The target was a transcriptional regulator of the Lrp/AsnC family from Oceanospirillales, or possibly one domain of it.

Target sequence: MDKFDRQILNLLQHNRLTAEQLSETVGLSPSACLRRVKHLKDIGVIEREVVVVSPKAAGRSLTIIVTVRFHEESVDHHREFQKLVISHPLVTQCYYVTGTSDFVMILNASDMGEYDRFATTYLLDAPNVCQFETQVVMKTIKRSLALPLEAAQEL

Starting minibinder: MSDERLRFRLRVEFEPDGRAEGHLIIERDGRIVEHRLYREVRTREEKREFLRRALSAFRRYLEER

Predicted starting complex, target first:
């Protein structure tokens, strides 16, 4: 991956741009930019292209952070929990973490009632959850998927 | 826009004997306005009730801001 690929990726992570617009900034022809984008998709460097929707516009302004810990060595329950969070539309992010908890997840709910039903079903009624903690996000300071591609990666 | 500083933290822990404990803290503008300990919660119905009460308490603060 060269400097032109990095420039293209940095631009595309923030805006939907035409080949002409990429060409103007990167200094390659529009056709060269398109070939590079196609290659980056083919090799999996560009995983997917999506639009970012306002949580307010989607009616899902309630952002909740939940940490979960399971009883001791509950390998099967970790796998079942992972299957749940992968498929559940309220869970927008989930991470298996180090520390005193096993998972940290981010939910985007429409209201506290929707979260109440989720927590009842998947946290309170879950047979091997030994602890969970709920924090409500009051203000989103930053929510970005962009990963900067700079010369620092070469260090 | 509103610069209201409302914070909600609910921790629920399940003991090996089936007992649950809950700890609710709600802060508004840097001051604790709700601090509750739910102890000796054992039945499924009791666990659901304390969760509902904790979330309802926070819901009231959200509606007031």
């Amino acid at each position: 991956m060269d400097k032109f690929d990095r420039q293209i990726l940095n631009l595309l992570q923030h805006n939907r741009l035409t080949a002409e617009q990429l060409s103007e900034t990167v200094g390659l022809s529009p056709s060269a930019c398109l070939r590079r984008v196609k290659h980056l998709k083919d090799i999996g460097v560009i995983e997917r292209e999506v639009v970012v929707v306002s949580p307010k516009a989607a009616g899902r302004s309630l952002t909740i952070i939940v940490t979960v810990r399971f009883h001791e060595e509950s390998v099967d329950h970790h796998r079942e929990f992972q299957k749940l969070v992968i498929s559940h539309p309220l869970v927008t992010q989930c991470y298996y973490v180090t520390g005193t908890s096993d998972f940290v997840m981010i939910l985007n709910a429409s209201d506290m009632g929707e979260y109440d039903r989720f927590a009842t079903t998947y946290l309170l009624d879950a047979p091997n959850v030994c602890q969970f903690e709920t924090q409500v996000v009051m203000k989103t300071i930053k929510r970005s998927l962009a990963l900067p591609l700079e010369a620092a990666q070469e260090l | 826009m509103s610069d209201e500083r409302l914070r909600f933290r609910l921790r629920v822990e399940f003991e090996p004997d089936g007992r649950a404990e809950g700890h609710l803290i709600i802060e508004r503008d840097g001051r604790i306005v709700e601090h509750r300990l739910y102890r000796e919660v054992r039945t499924r119905e009791e666990k659901r009730e304390f969760l509902r009460r904790a979330l309802s308490a926070f819901r009231r603060y959200l509606e007031e801001r």

The site comprised a target strand, Cys130 to Val136, a helical stretch from Met112 to Asp125, and nearby loops. The binder laid its first strand alongside the target's and rested its helix against the helical stretch. Every structure and outcome here reflects a computer model's view of the interface, not an experiment. Each mutant was compared with the template, the best design up to that point. Edits always refer to the binder, and residues numbered above 65 are the target's.

The first mutant combined F14L and P16R in a binder loop. Phe14 had packed against the target's Leu124, Val129, Cys130 and Phe132, while Pro16 had no steady partner. The mutant was predicted to associate more readily and became the template. Leu14 kept those contacts and added a backbone hydrogen bond to His71, against which Arg16 now lay. Either edit may have helped secure the loop.

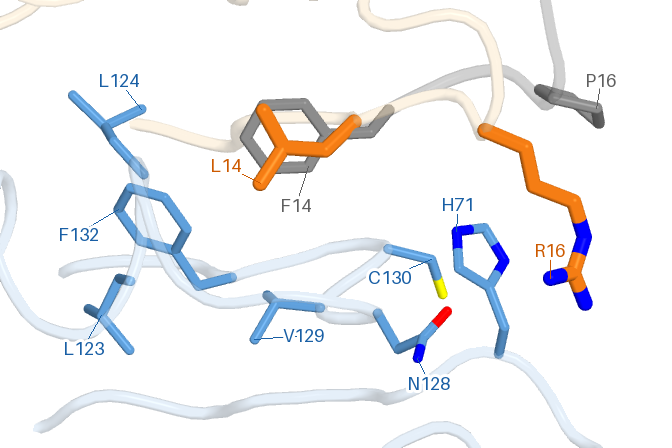
F14L and P16R near His71, Leu124 and Phe132, with old side chains gray, new ones orange and target residues blue. Throughout, dashed lines are the polar contacts of just the one model drawn; the text counts only contacts that most of the models share.

Next came L10F and R16K. Leu10 had hydrogen-bonded to Thr134 through its backbone, and Arg16 had leaned on His71. No net effect on binding was predicted, so the template stayed. Phe10 preserved the backbone bond, and Lys16 still reached His71. Its new salt bridge to Glu73 brought no evident benefit, perhaps because water competes for exposed charges.

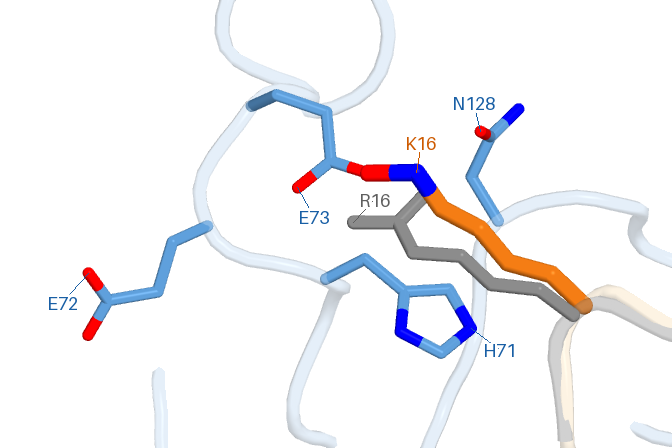
R16K beside the target's His71, Glu72 and Glu73.

R11A and E13K altered the binder's strand, where Arg11 had touched Gln131 and Glu133, and Glu13 had hydrogen-bonded to Gln131. Predicted binding was maintained, and the template was kept. Both replacements only grazed the target, suggesting that the original side chains contributed little.

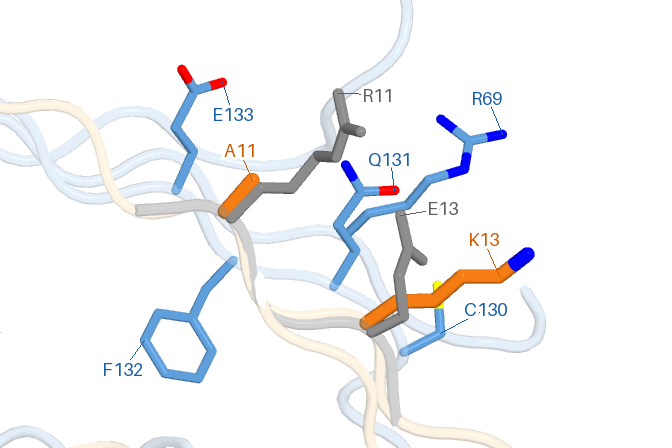
R11A and E13K opposite the target's Gln131 and Glu133.

L10F returned with L14V, shortening the side chain that sat among Leu124, Val129, Cys130 and Phe132. Computed affinity fell sharply, and the mutant was dropped. Val14 retained its backbone bonds but lost the packing. Since L10F had been tolerated earlier, the likely cause was valine's inability to reach into this hydrophobic patch.

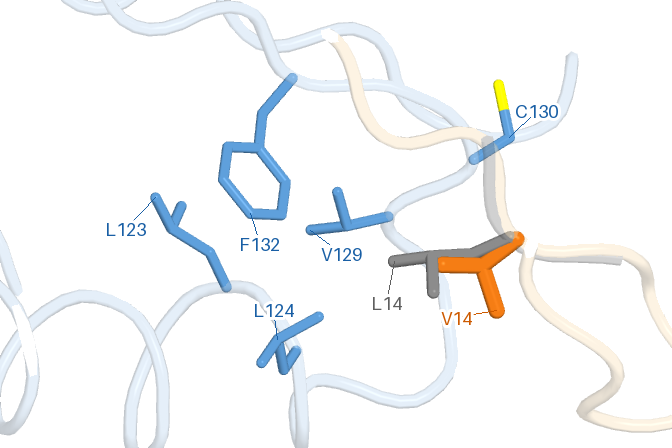
L14V facing the target's Leu124, Val129 and Phe132.

L55A and L62V trimmed the binder's helix. Leu55 had covered Met112, Tyr115 and Asp116, whereas Leu62 had only brushed Met138. The modelled interaction was about as strong as in the template, which remained in place. Ala55 packed on Met112 alone, but the binder's Phe8, Leu10 and Leu51 found new contacts, possibly offsetting losses here and elsewhere.

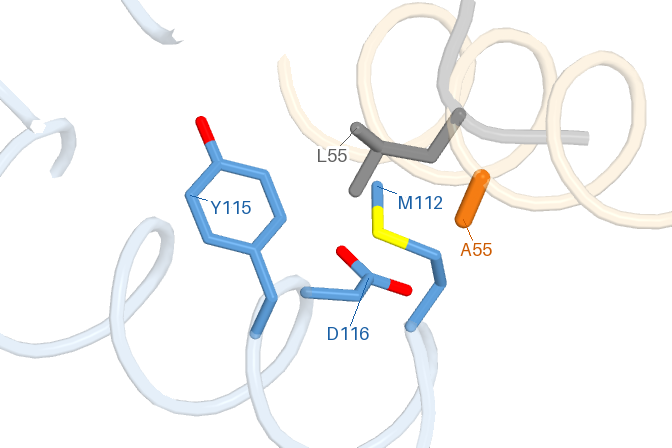
L55A near the target's Met112, Tyr115 and Asp116.

Another mutant paired L14S, at the hydrophobic patch around Phe132, with L62F, at the light contact with Met138. It was predicted to associate far less readily and was discarded. Phe62 settled against Met138, but Ser14 kept only its backbone bonds. A small polar side chain probably left the patch unfilled, much as valine had.

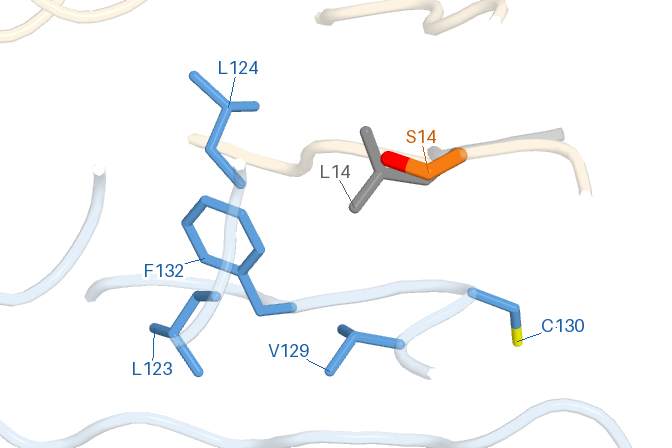
L14S facing the target's Leu124, Val129 and Phe132.

R11Y and E13D revisited the binder residues that met Gln131 and Glu133. The predicted consequence was impaired binding, and the pair was rejected. Tyr11 packed only on Glu133, while Asp13 kept the hydrogen bond to Gln131 without the packing. Because alanine had been tolerated at position 11, an awkward aromatic ring was a likelier explanation than the missing arginine.

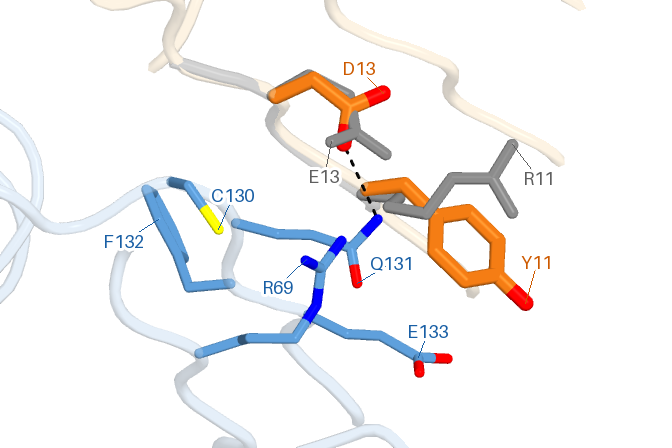
R11Y and E13D opposite the target's Gln131 and Glu133.

R9P, V12I and E13S all lay on the binder's strand. Arg9 had formed a salt bridge with Glu133, Val12 had paired with and packed on Phe132, and Glu13 had bonded to Gln131. With these applied, expected binding was greatly reduced, so none was kept. Ile12 preserved valine's contacts, but Pro9 disengaged, Ser13 hardly touched the target, and Leu14 lost its bond to His71. Proline lacks an amide hydrogen and may have distorted the strand, although it was not tested alone.

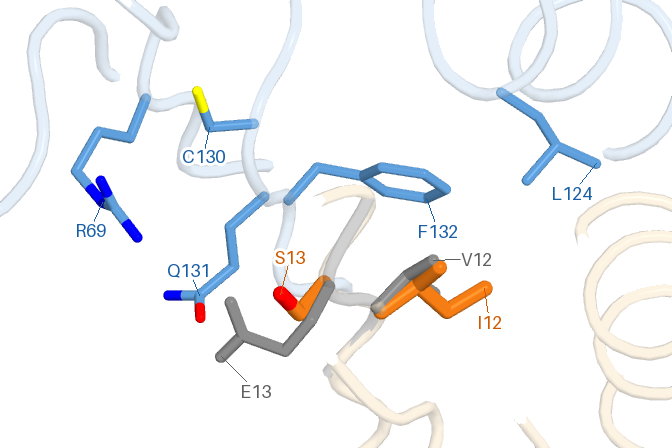
V12I and E13S near the target's Gln131 and Phe132.

F8L came with R59Q. On the binder's strand, Phe8 had rested on Thr134 and Val136, and on its helix, Arg59 had skimmed Met112. Predicted affinity went up, making this the template. Leu8 packed on Val136 and gained a backbone hydrogen bond to it, and the binder's Leu62 also reached Val136. Gln59 still only skimmed Met112. The smaller side chain at position 8 plausibly let the strands pair further, though the edits were not separated.

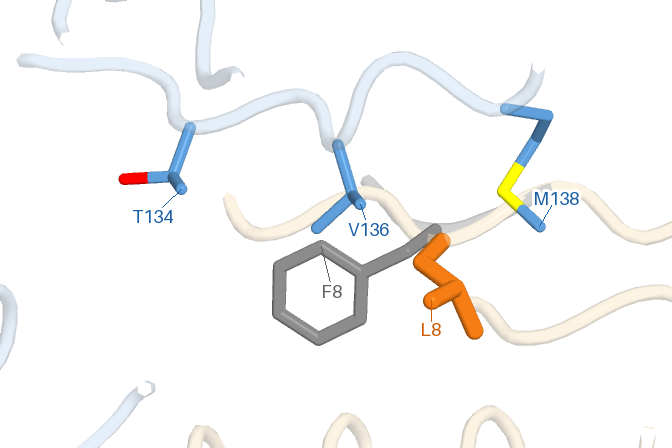
F8L beside the target's Thr134, Val136 and Met138.

R5G, E13D and E15P followed. The binder's Arg5 had no steady contact, Glu13 lay against Gln131, and Glu15 grazed His71. The modelled interaction was stronger, and all three edits entered the template. Asp13 hydrogen-bonded to Gln131, Leu8 extended to Met138, Gly5 stayed free, and Pro15 brushed His71 and Cys130. Proline may have stiffened the loop, but no single edit could be credited. The result also suggested that E13D had not caused the earlier setback with R11Y.

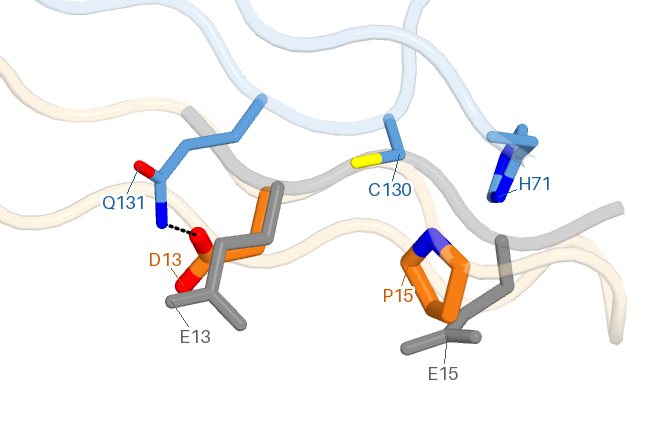
E13D and E15P near the target's His71, Cys130 and Gln131.

F58M and E64A changed the binder's helix, where Phe58 had packed on Met112 and Val136, and Glu64 had no lasting contact. This mutant was predicted to associate as readily as the template and was not adopted. Met58 touched the target only lightly and Ala64 stayed clear, implying that the aromatic ring was dispensable.

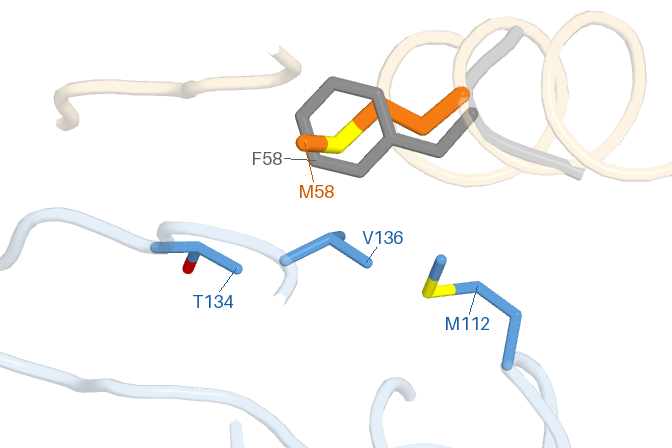
F58M near the target's Met112, Thr134 and Val136.

L14V was then paired with L55I, replacing the leucines that lay on the Phe132 patch and across Met112, Tyr115 and Asp116. Impaired binding was predicted, and the template stood. Val14 packed only on Cys130, and Ile55 lost Tyr115. The short reach of valine again seemed the likelier cause, since position 55 had tolerated alanine.

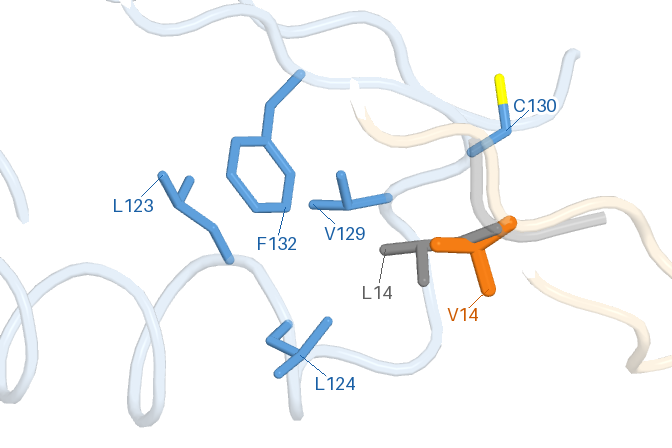
L14V beside the target's Leu124, Cys130 and Phe132.

In K47E and L62M, the binder's helix changed where Lys47 had touched Leu124 and where Leu62 had spanned Val136 and Met138. Computed binding was much reduced, and both edits were set aside. Glu47 still touched Leu124, while Met62 kept only Met138. That small loss hardly explained the drop. Reversing a charge near the target's Asp125 may have introduced repulsion.

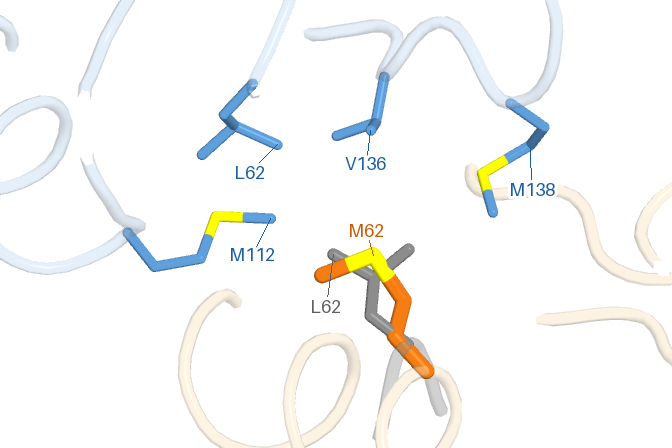
L62M among the target's Leu62, Met112, Val136 and Met138.

G22A and H35E, on binder strands with no steady target contact, accompanied F58M at the contact with Met112 and Val136. Predicted affinity held steady, leaving the template unchanged. Ala22 and Glu35 stayed off the target, and this time Met58 packed on both of phenylalanine's partners, supporting it as an adequate hydrophobic substitute.

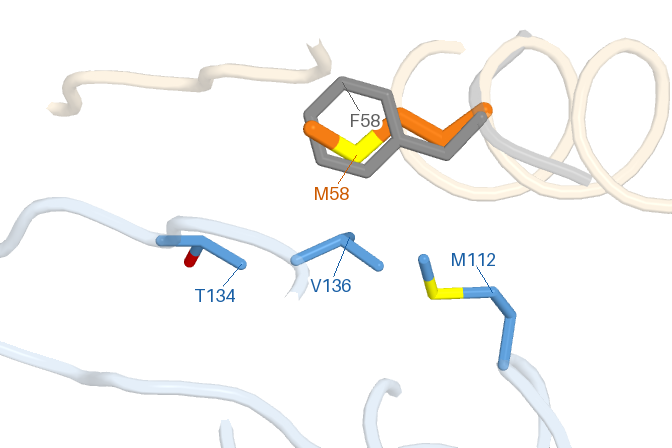
F58M against the target's Met112 and Val136.

L6Y and L55Q replaced binder leucines that had packed, respectively, on Met138 and on Met112, Tyr115 and Asp116. The modelled interaction was weaker, and the mutant was not retained. Tyr6 kept Met138, Gln55 lost Tyr115, and the binder's Leu62 shifted from Val136 to Met112. Alanine had also forfeited Tyr115 without a net penalty, so the cost may have come from burying a polar amide, or from the tyrosine.

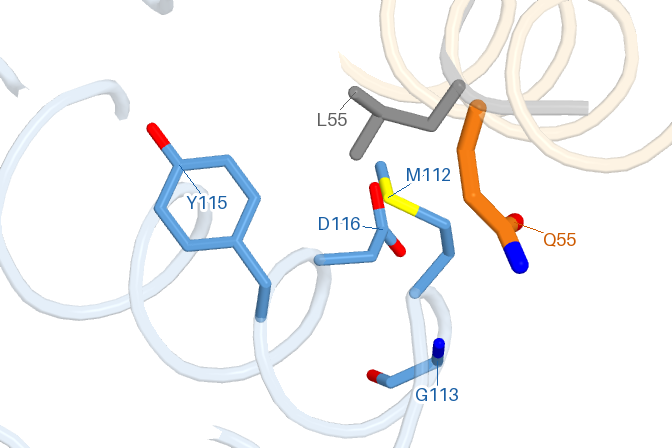
L55Q near the target's Met112, Tyr115 and Asp116.

L8I, R16M and K47D came together. The binder's Leu8 had bonded to Val136 and packed on it and Met138, Arg16 had lain on His71, and Lys47 on Leu124. The mutant was predicted to associate far less readily and was rejected. Met16 and Asp47 kept their partners, but Ile8 lost its backbone bond and packing. The binder's Leu6 also left Met138, and Glu4 lost its salt bridge to Lys139. Branching close to the backbone may have pried this end of the strand away, while Asp47 again put an acid near Asp125.

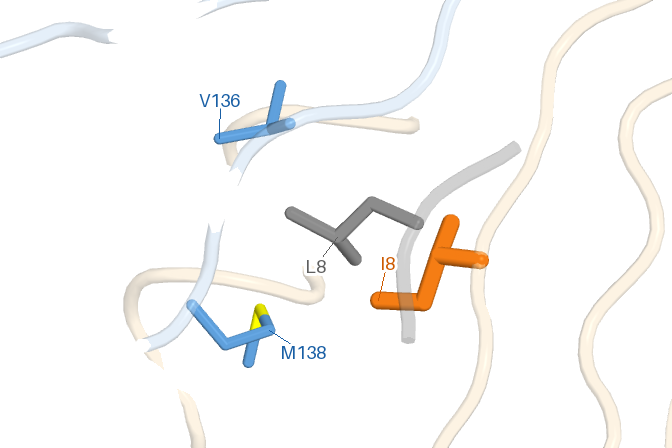
L8I beside the target's Val136 and Met138.

The best design carried R5G, F8L, E13D, F14L, E15P, P16R and R59Q. It had a confidently modelled interface and was predicted to bind far better than the start.

Final sequence: MSDEGLRLRLRVDLPRDGRAEGHLIIERDGRIVEHRLYREVRTREEKREFLRRALSAFQRYLEER

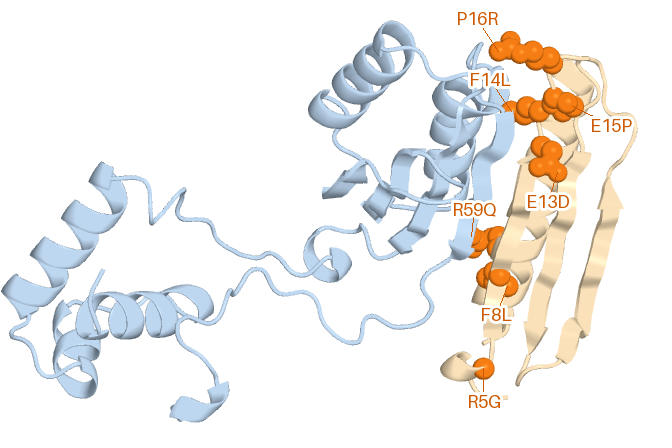
The final complex, with the target pale blue, the binder pale orange and side chains that differ from the start as orange spheres.

The predictions favored a binder whose strand paired, backbone to backbone, with the target's Val136, Thr134, Phe132 and Cys130 through positions 8, 10, 12 and 14. The clearest need was at position 14, for a hydrophobic side chain long enough to reach Leu124, Val129 and Phe132, with leucine in the best design. Leucine also suited position 8, while Arg16 lay against the target's His71.

On the binder's helix, the favored design kept nonpolar residues at 51, 55, 58 and 62, with some latitude in size, and basic ones at 44, 47 and 48 near the target's Asp125. The predictions argued against valine or serine at 14 and, less certainly because the edits came in groups, against an acid at 47, isoleucine at 8, proline at 9, tyrosine at 11 and glutamine at 55.